Questions at a hemerythrin surface: a small binder, one mutant at a time

Phe109 is the residue to notice first on this target: an aromatic ring on a helix, with three side chains of the starting binder, Met67, Tyr70 and Tyr71, resting against it. The target is hemerythrin from Terasakiella, perhaps one domain of it; hemerythrins are known for binding oxygen at a pair of iron atoms. Around Phe109 lie greasy residues (Leu90, Ile93, Leu100, Phe106), a loop at Val101 and Asn102, and charged lysines, Lys82 and Lys92.

Target sequence: MIKIEWDDYLATGIDVIDMDHKILLGLINQVFDVGVEKDDAKLTLILESLADYVDEHFKREEILMQICGYKNLEEHKEKHRKITETVQGLFKIYQTNPALVNIDGFQTFLADWLPTHILNEDHGYKDTLLANRDLIEMVKDRI

The binder is an 80-residue miniprotein. Its strand 3 runs along the target's Leu100 to Asn102, and its helix 2 covers the target's helices.

Starting binder sequence: MRDIEDALDDLSRKYGKRIEYYLDDDGYLNVYVYNSNGFLLFSLSFLVDDDFDEEDIEEVISLLESMLDYYDDNYDYVFR

Structures and binding effects here are all computed, not measured, and may be mistaken. Each mutant is compared with the working design, the best so far.

Q: Tell me what leucine 47 to isoleucine, leucine 63 to tyrosine, tyrosine 71 to phenylalanine and phenylalanine 79 to tryptophan do to affinity for the target. Leu47, on strand 3, pairs backbone to backbone with the target's Leu100. On helix 2, Leu63 lies against Thr86, Leu90 and Ile93, and Tyr71 against Phe109. Phe79, in the tail, grazes Asp112.
A: They lower it, by prediction, and the working design stays. The model cannot place this mutant reliably, so new contacts are unknown. Tyrosine 63 may be too large and polar for its greasy surroundings, but four mutations share the result.

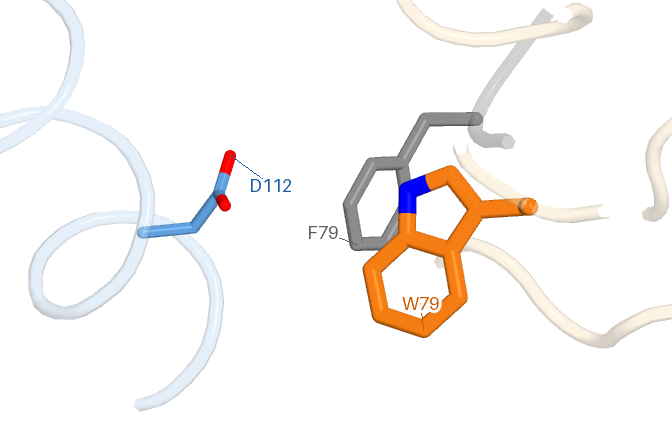
Phenylalanine 79 to tryptophan near the target's Asp112, laid onto the earlier pose; old side chain gray, new one orange, target residues blue. Only one of the repeated predictions is pictured each time, with dashes for its possible hydrogen bonds; the text follows the consensus of the predictions, so the two can differ.

Q: Sort leucine 63 to valine with aspartate 73 to asparagine into one of three bins: stronger binder, weaker binder, or no change. Leu63 fills the same greasy spot, and Asp73, further along helix 2, forms a salt bridge with the target's Lys82.
A: Weaker binder, as predicted; it is set aside. No dependable pose emerges. Valine is smaller than leucine, and asparagine lacks the charge that attracts Lys82; either could contribute.

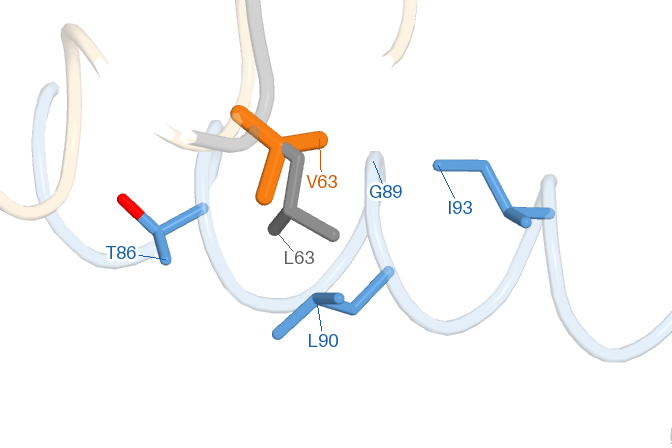
Leucine 63 to valine, with the target's Thr86, Gly89, Leu90 and Ile93.

Q: Would tyrosine 28 to valine, leucine 47 to tyrosine, leucine 63 to threonine and serine 66 to aspartate help or hurt the interaction with the target? Tyr28, on strand 2, just reaches Ala99. Leu47 and Leu63 have the roles already described, and Ser66, on helix 2, hydrogen-bonds to Thr86.
A: Hurt, the prediction says, so the working design is kept. Its pose is uncertain too. Threonine is smaller and more polar than leucine, a plausible handicap at 63, though the mutations cannot be separated.

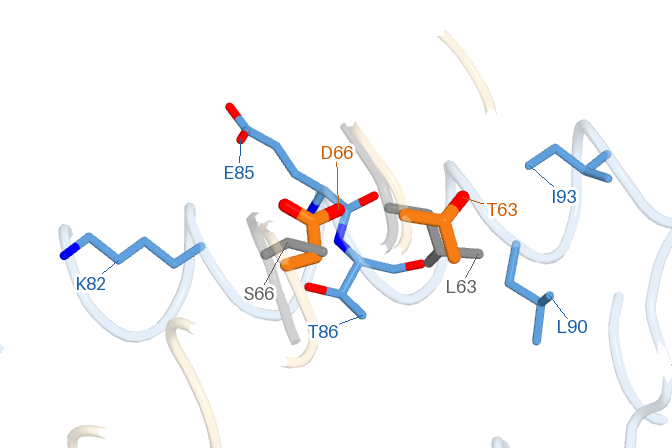
Serine 66 to aspartate and leucine 63 to threonine, laid onto the earlier pose, near the target's Lys82, Glu85, Thr86, Leu90 and Ile93.

Q: Assume glutamate 59 to leucine is introduced. Is binding to the target predicted to drop? Glu59, on helix 2, makes a salt bridge with Lys92 and also touches Ile93.
A: No, it is predicted to rise, and this mutant becomes the working design. Leu59 loses the salt bridge but still rests on Lys92 and Ile93. A greasy side chain probably suits Ile93 better than a charged one.

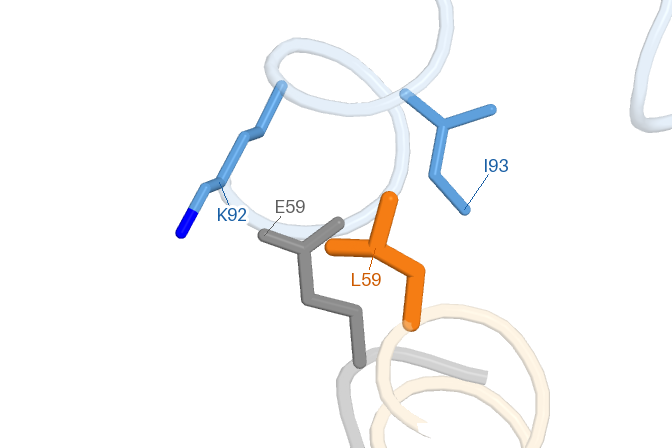
Glutamate 59 to leucine beside the target's Lys92 and Ile93.

Q: Tell me what leucine 59 to tryptophan and asparagine 74 to tyrosine do to affinity for the target. Leu59 covers Lys92 and Ile93; Asn74, near the end of helix 2, brushes Lys79 and Glu121.
A: They lower it sharply, according to the prediction, and are not carried forward. The binding pose is no longer clear. Both new side chains are much bulkier, so crowding is a possible cause.

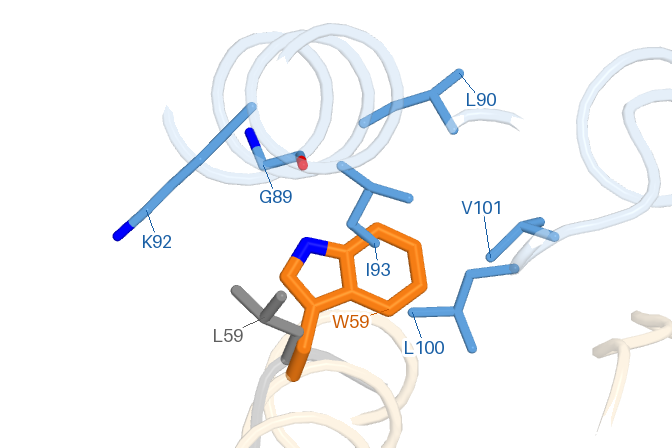
Leucine 59 to tryptophan, laid onto the earlier pose, with the target's Gly89, Leu90, Lys92, Ile93, Leu100 and Val101.

Q: Sort leucine 63 to methionine into one of three bins: stronger binder, weaker binder, or no change. In the working design Leu63 sits against Ile93.
A: Weaker binder, and by a wide margin in the prediction; leucine stays. This mutation is alone, so the loss belongs to it. Methionine is also greasy, so polarity is no explanation, and with no trustworthy pose the contacts offer none either.

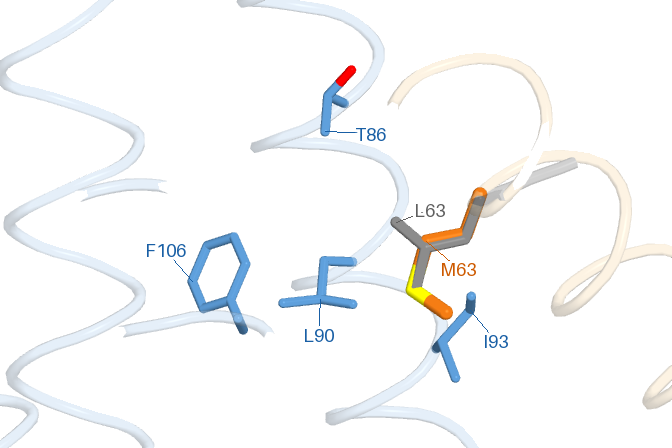
Leucine 63 to methionine near the target's Thr86, Leu90, Ile93 and Phe106.

Q: Would leucine 59 to glycine with leucine 63 to tyrosine help or hurt the interaction with the target? Leu59 touches Lys92 and Ile93, and Leu63 shares Ile93.
A: Hurt, and badly, in the prediction; the working design is unchanged. The model loses confidence in where the binder sits. Glycine has no side chain to cover Ile93, which may matter, but the two mutations come together.

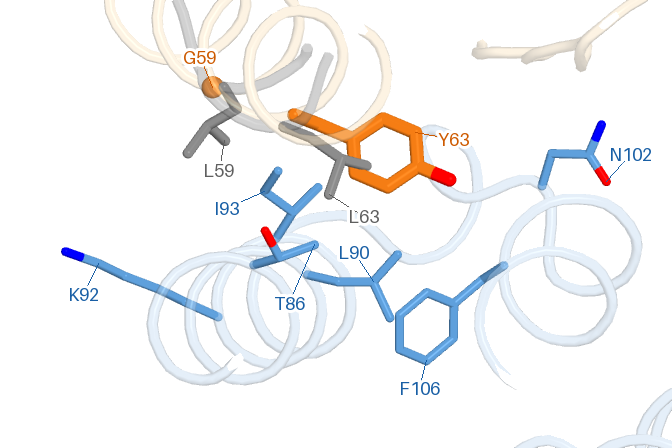
Leucine 63 to tyrosine and leucine 59 to glycine near the target's Thr86, Leu90, Lys92, Ile93, Asn102 and Phe106.

Q: Assume serine 43 to histidine and serine 45 to glutamate are introduced. Is binding to the target predicted to drop? Both sit on strand 3: Ser43 skims Gly105, and Ser45 pairs backbone to backbone with Asn102.
A: No, it is predicted to rise by a large step, giving a new working design. His43 still only skims Gly105. Glu45 keeps the backbone pairing and adds a hydrogen bond to Asn102, while Leu59 now reaches Leu100. The longer, polar glutamate probably helps, though histidine's share is unknown.

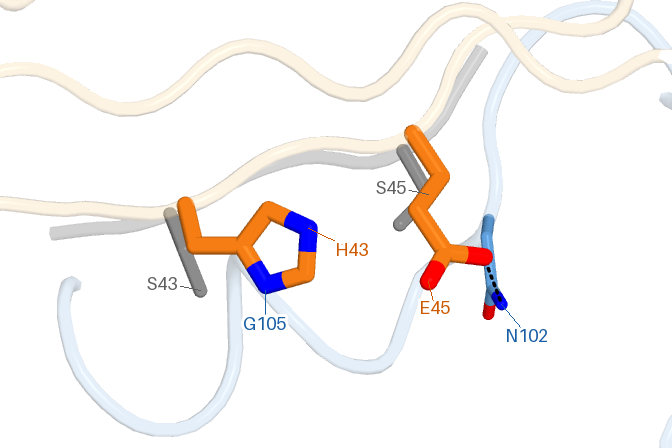
Serine 45 to glutamate and serine 43 to histidine beside the target's Asn102 and Gly105.

Q: Tell me what glutamate 45 to aspartate, aspartate 56 to asparagine, methionine 67 to aspartate and tyrosine 71 to valine do to affinity for the target. Glu45 holds Asn102. On helix 2, Asp56 hydrogen-bonds to Asn97 and touches Leu100, Met67 rests on Phe106 and Phe109, and Tyr71 on Phe109.
A: They lower it greatly, in the model's estimate, and are dropped. No pose can be relied on. A charged aspartate facing two phenylalanines is a likely problem, but not one this mutant isolates.

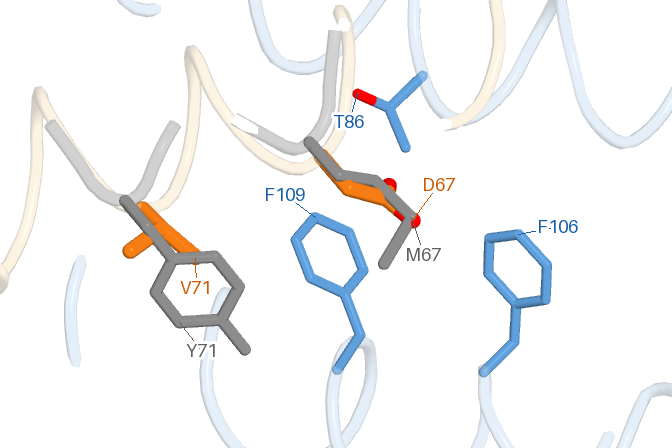
Methionine 67 to aspartate and tyrosine 71 to valine, laid onto the earlier pose, near the target's Thr86, Phe106 and Phe109.

Q: Sort leucine 44 to phenylalanine, aspartate 56 to asparagine, aspartate 73 to leucine and arginine 80 to isoleucine into one of three bins: stronger binder, weaker binder, or no change. Leu44, on strand 3, covers Gly105 and Phe106; Asp56 bonds to Asn97; Asp73 pairs with Lys82, and Arg80, in the tail, with Asp112.
A: Weaker binder, by prediction; the working design holds. Phe44 keeps its neighbors. Asn56 keeps Leu100 but loses Asn97, Leu73 shifts to Glu78 and Lys79, and Ile80 touches nothing steadily. Asp69 gains a salt bridge with Lys82, perhaps too little to offset the two lost.

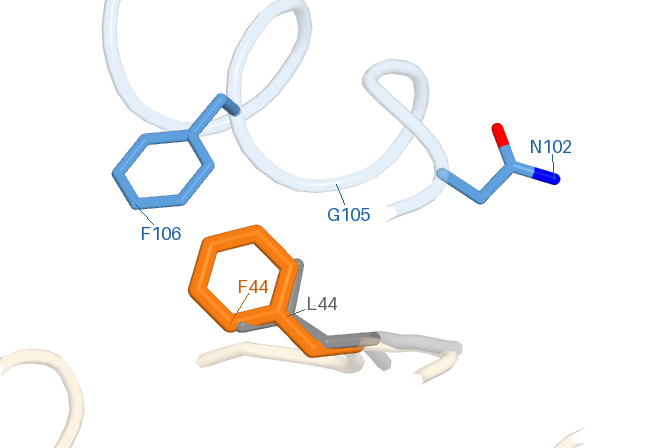
Leucine 44 to phenylalanine near the target's Asn102, Gly105 and Phe106.

Q: Would serine 66 to alanine with phenylalanine 79 to alanine help or hurt the interaction with the target? Ser66 lies on Glu85 and Thr86 and hydrogen-bonds to Thr86; Phe79 has no steady contact.
A: Help, the prediction suggests, and both mutations are carried forward. Ala66 stays on Glu85 and Thr86, with its backbone now bonding to Thr86. Leu63 gains Gly89, yet Met67 and Tyr71 lose Phe109. These mixed contacts do not explain the gain.

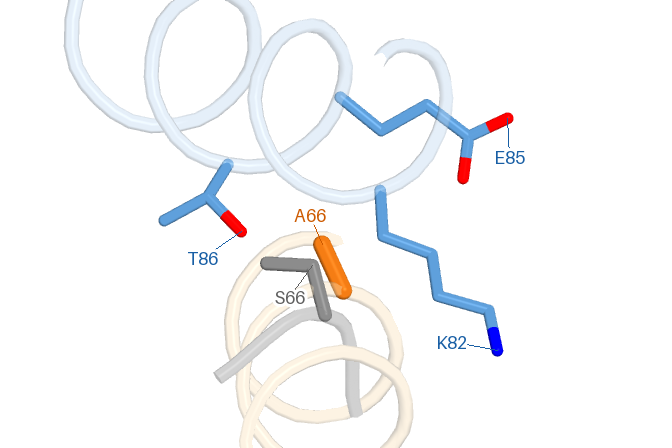
Serine 66 to alanine near the target's Lys82, Glu85 and Thr86.

Q: Assume asparagine 37 to lysine and glutamate 54 to aspartate are introduced. Is binding to the target predicted to drop? Asn37, in a loop, and Glu54, on helix 2, make no steady contact.
A: No, it is predicted to stay about level, and the working design is retained. Neither new residue touches the target, which fits the result. Met67 and Tyr71 return to Phe109 without any clear benefit.

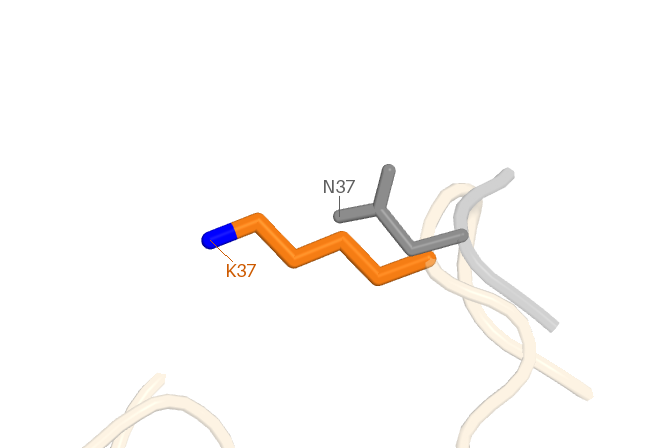
Asparagine 37 to lysine, with no target residue close enough to be drawn.

Q: Tell me what leucine 44 to phenylalanine and aspartate 76 to glutamate do to affinity for the target. Leu44 covers Gly105 and Phe106; Asp76, in the tail, touches nothing steadily.
A: They lower it strongly, as modelled, and are rejected. Phe44 adds Val101, and Met67 and Tyr71 regain Phe109, but Met67 leaves Phe106 and Leu63 leaves Gly89. The larger ring at 44 may disturb its neighbors.

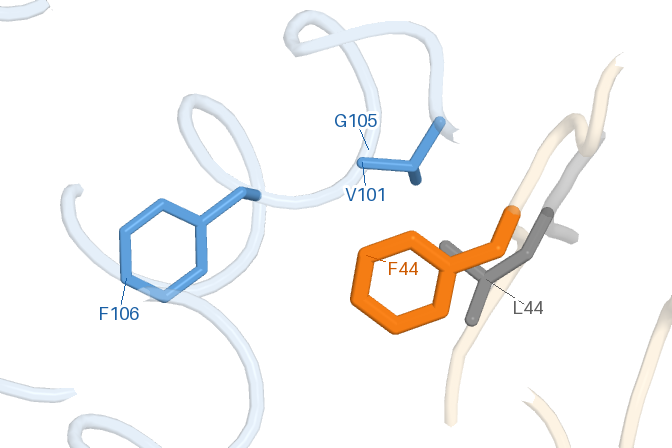
Leucine 44 to phenylalanine near the target's Val101, Gly105 and Phe106.

Q: Sort leucine 47 to tryptophan with leucine 63 to arginine into one of three bins: stronger binder, weaker binder, or no change. Leu47 touches Ala99 and Leu100 besides its backbone pairing; Leu63 nestles among Gly89, Ile93 and Phe106.
A: Weaker binder, with a large predicted loss; the working design remains. The mutant has no settled pose. Arginine's charge is a poor match for Ile93 and Phe106, a likely but unisolated cause.

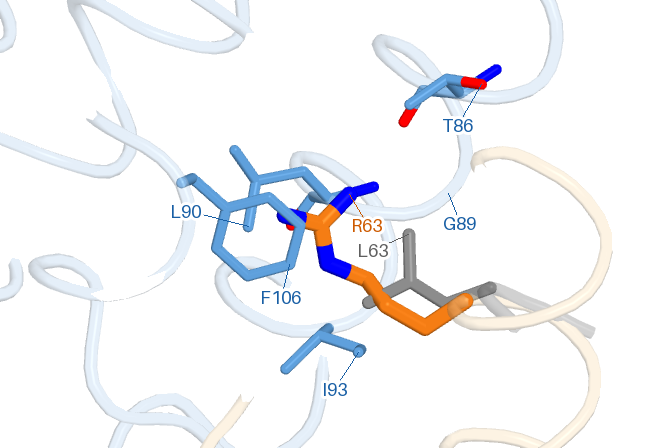
Leucine 63 to arginine, laid onto the earlier pose, near the target's Thr86, Gly89, Leu90, Ile93 and Phe106.

Q: Would aspartate 69 to tyrosine with aspartate 76 to glutamate help or hurt the interaction with the target? Asp69, on helix 2, lies on Lys82 but near the like-charged Glu85; Asp76 is free of steady contact.
A: Hurt, by prediction, so neither is kept. Tyr69 hydrogen-bonds to Glu78 and Arg81, and its backbone to Lys82; Glu76 grazes Asn120, and Met67 and Tyr71 reach Phe109. Contacts increase, yet the ranking falls. Losing a negative charge beside Lys82 may be part of it.

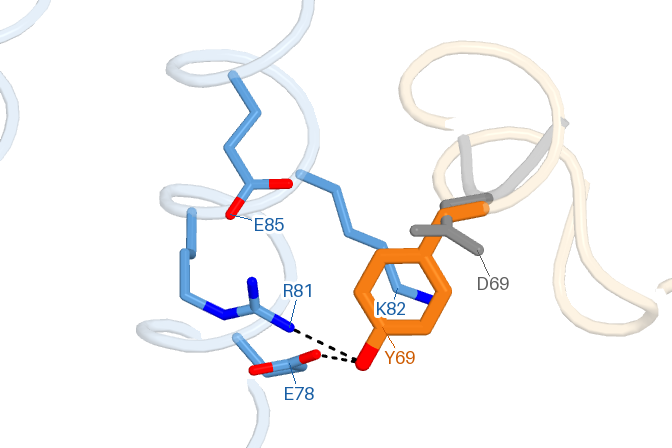
Aspartate 69 to tyrosine near the target's Glu78, Arg81, Lys82 and Glu85.

Q: Assume phenylalanine 46 to asparagine and tyrosine 70 to phenylalanine are introduced. Is binding to the target predicted to drop? Phe46, on strand 3, covers Val101; Tyr70, on helix 2, covers Ile83 and Phe109.
A: Yes, predicted to drop steeply, and the working design stands. The pose becomes unreliable. Polar asparagine is a poor partner for Val101, probably, though the change at 70 could also contribute.

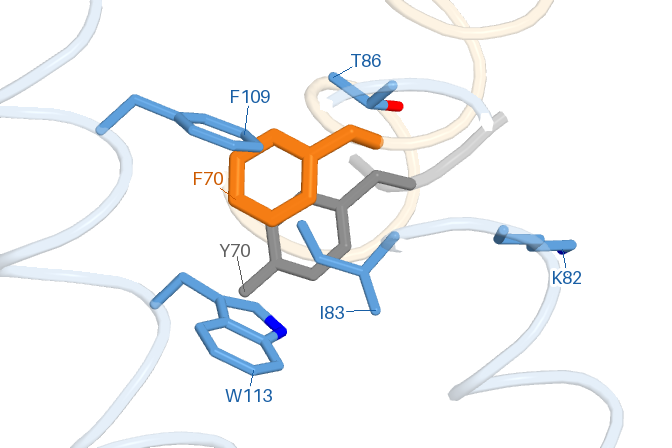
Tyrosine 70 to phenylalanine near the target's Lys82, Ile83, Thr86, Phe109 and Trp113.

Q: Tell me what aspartate 25 to arginine, tyrosine 28 to tryptophan, glutamate 65 to arginine and tyrosine 75 to aspartate do to affinity for the target. None of the four has a steady contact; Tyr28 is on strand 2, Glu65 on helix 2, the others in loops.
A: They raise it, the model predicts, and this mutant becomes the working design. Trp28 now lies on Val101 and Asn102, and Met67 and Tyr71 reach Phe109. The other three new residues touch nothing. Tryptophan's broad greasy surface may help, but the credit is shared.

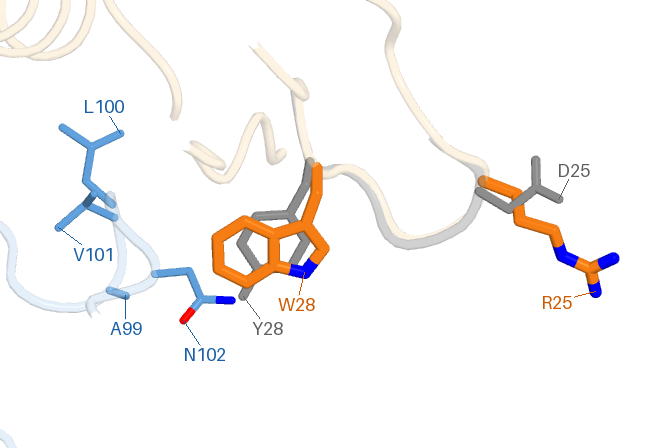
Tyrosine 28 to tryptophan and aspartate 25 to arginine near the target's Ala99, Leu100, Val101 and Asn102.

Q: Sort lysine 14 to arginine with glutamate 20 to aspartate into one of three bins: stronger binder, weaker binder, or no change. Lys14, on helix 1, and Glu20, on strand 1, are away from the target.
A: No change to speak of, in the prediction, and the working design is kept. Both swaps preserve charge, and neither new residue makes contact.

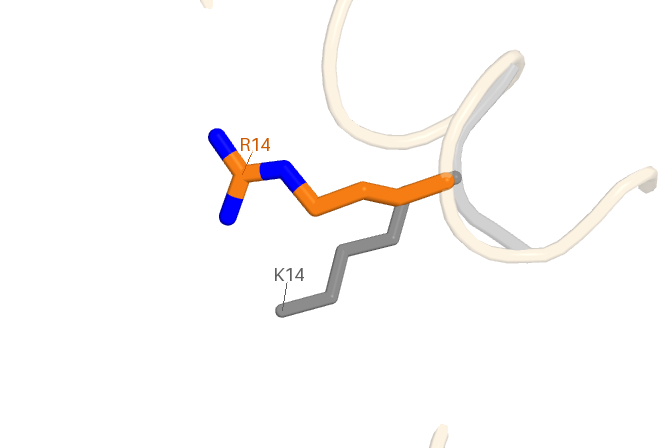
Lysine 14 to arginine, with no target residue close enough to be drawn.

Q: Would aspartate 3 to arginine help or hurt the interaction with the target? Asp3, on helix 1, makes no steady contact.
A: Neither, really, by prediction; it is not adopted. Arg3 reverses the charge but still touches nothing, so little effect is unsurprising.

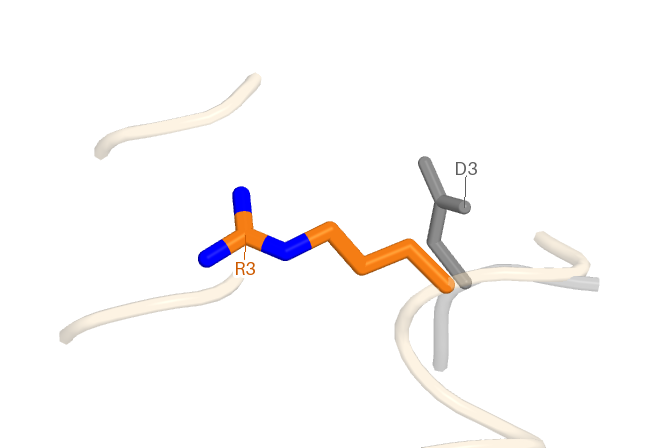
Aspartate 3 to arginine, with no target residue close enough to be drawn.

The best design overall is therefore the mutant that brought in Trp28, along with the earlier gains at 43, 45, 59, 66 and 79. It is predicted to bind far better than the start.

Final binder sequence: MRDIEDALDDLSRKYGKRIEYYLDRDGWLNVYVYNSNGFLLFHLEFLVDDDFDEEDIELVISLLRAMLDYYDDNDDYVAR

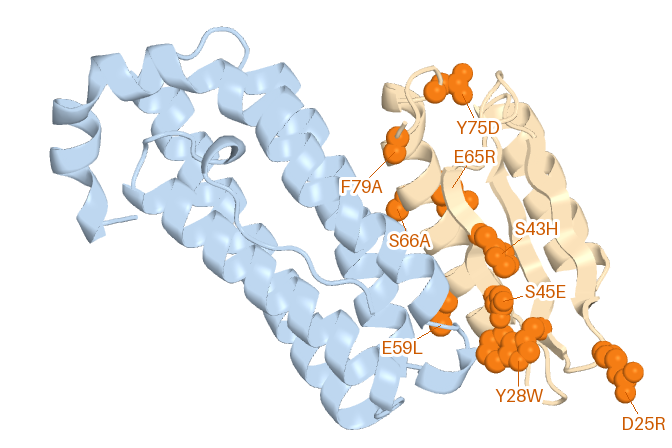
The whole final complex, target pale blue and binder pale orange, with side chains that differ from the start as orange spheres.

Q: What does this target want from a binder?
A: The predictions favor a greasy center on helix 2. Leucine at 59 beats glutamate on its own, while tryptophan and glycine there appear only in losing mutants. Leucine at 63 is the firmest preference: methionine alone fails badly, and valine, threonine, tyrosine and arginine all lose in company. Met67, Tyr70 and Tyr71 supply greasy and aromatic cover for Phe106 and Phe109, though contact with Phe109 comes and goes without tracking the ranking.

On strand 3, the predictions favor leucines at 44 and 47, phenylalanine at 46 against Val101, and glutamate at 45 for Asn102. Tryptophan at 28 looks useful beside that loop, and alanine at 66 is acceptable against Thr86, but both arrive with other mutations. Aspartates at 56, 69 and 73 suit Asn97 and Lys82; every mutant replacing one ranks lower, always with other changes present.

What to avoid, on this evidence, is charge or extra bulk in the greasy center, and loss of negative charge near Lys82. Changes far from the target, as at 3 and 14, bring little predicted benefit.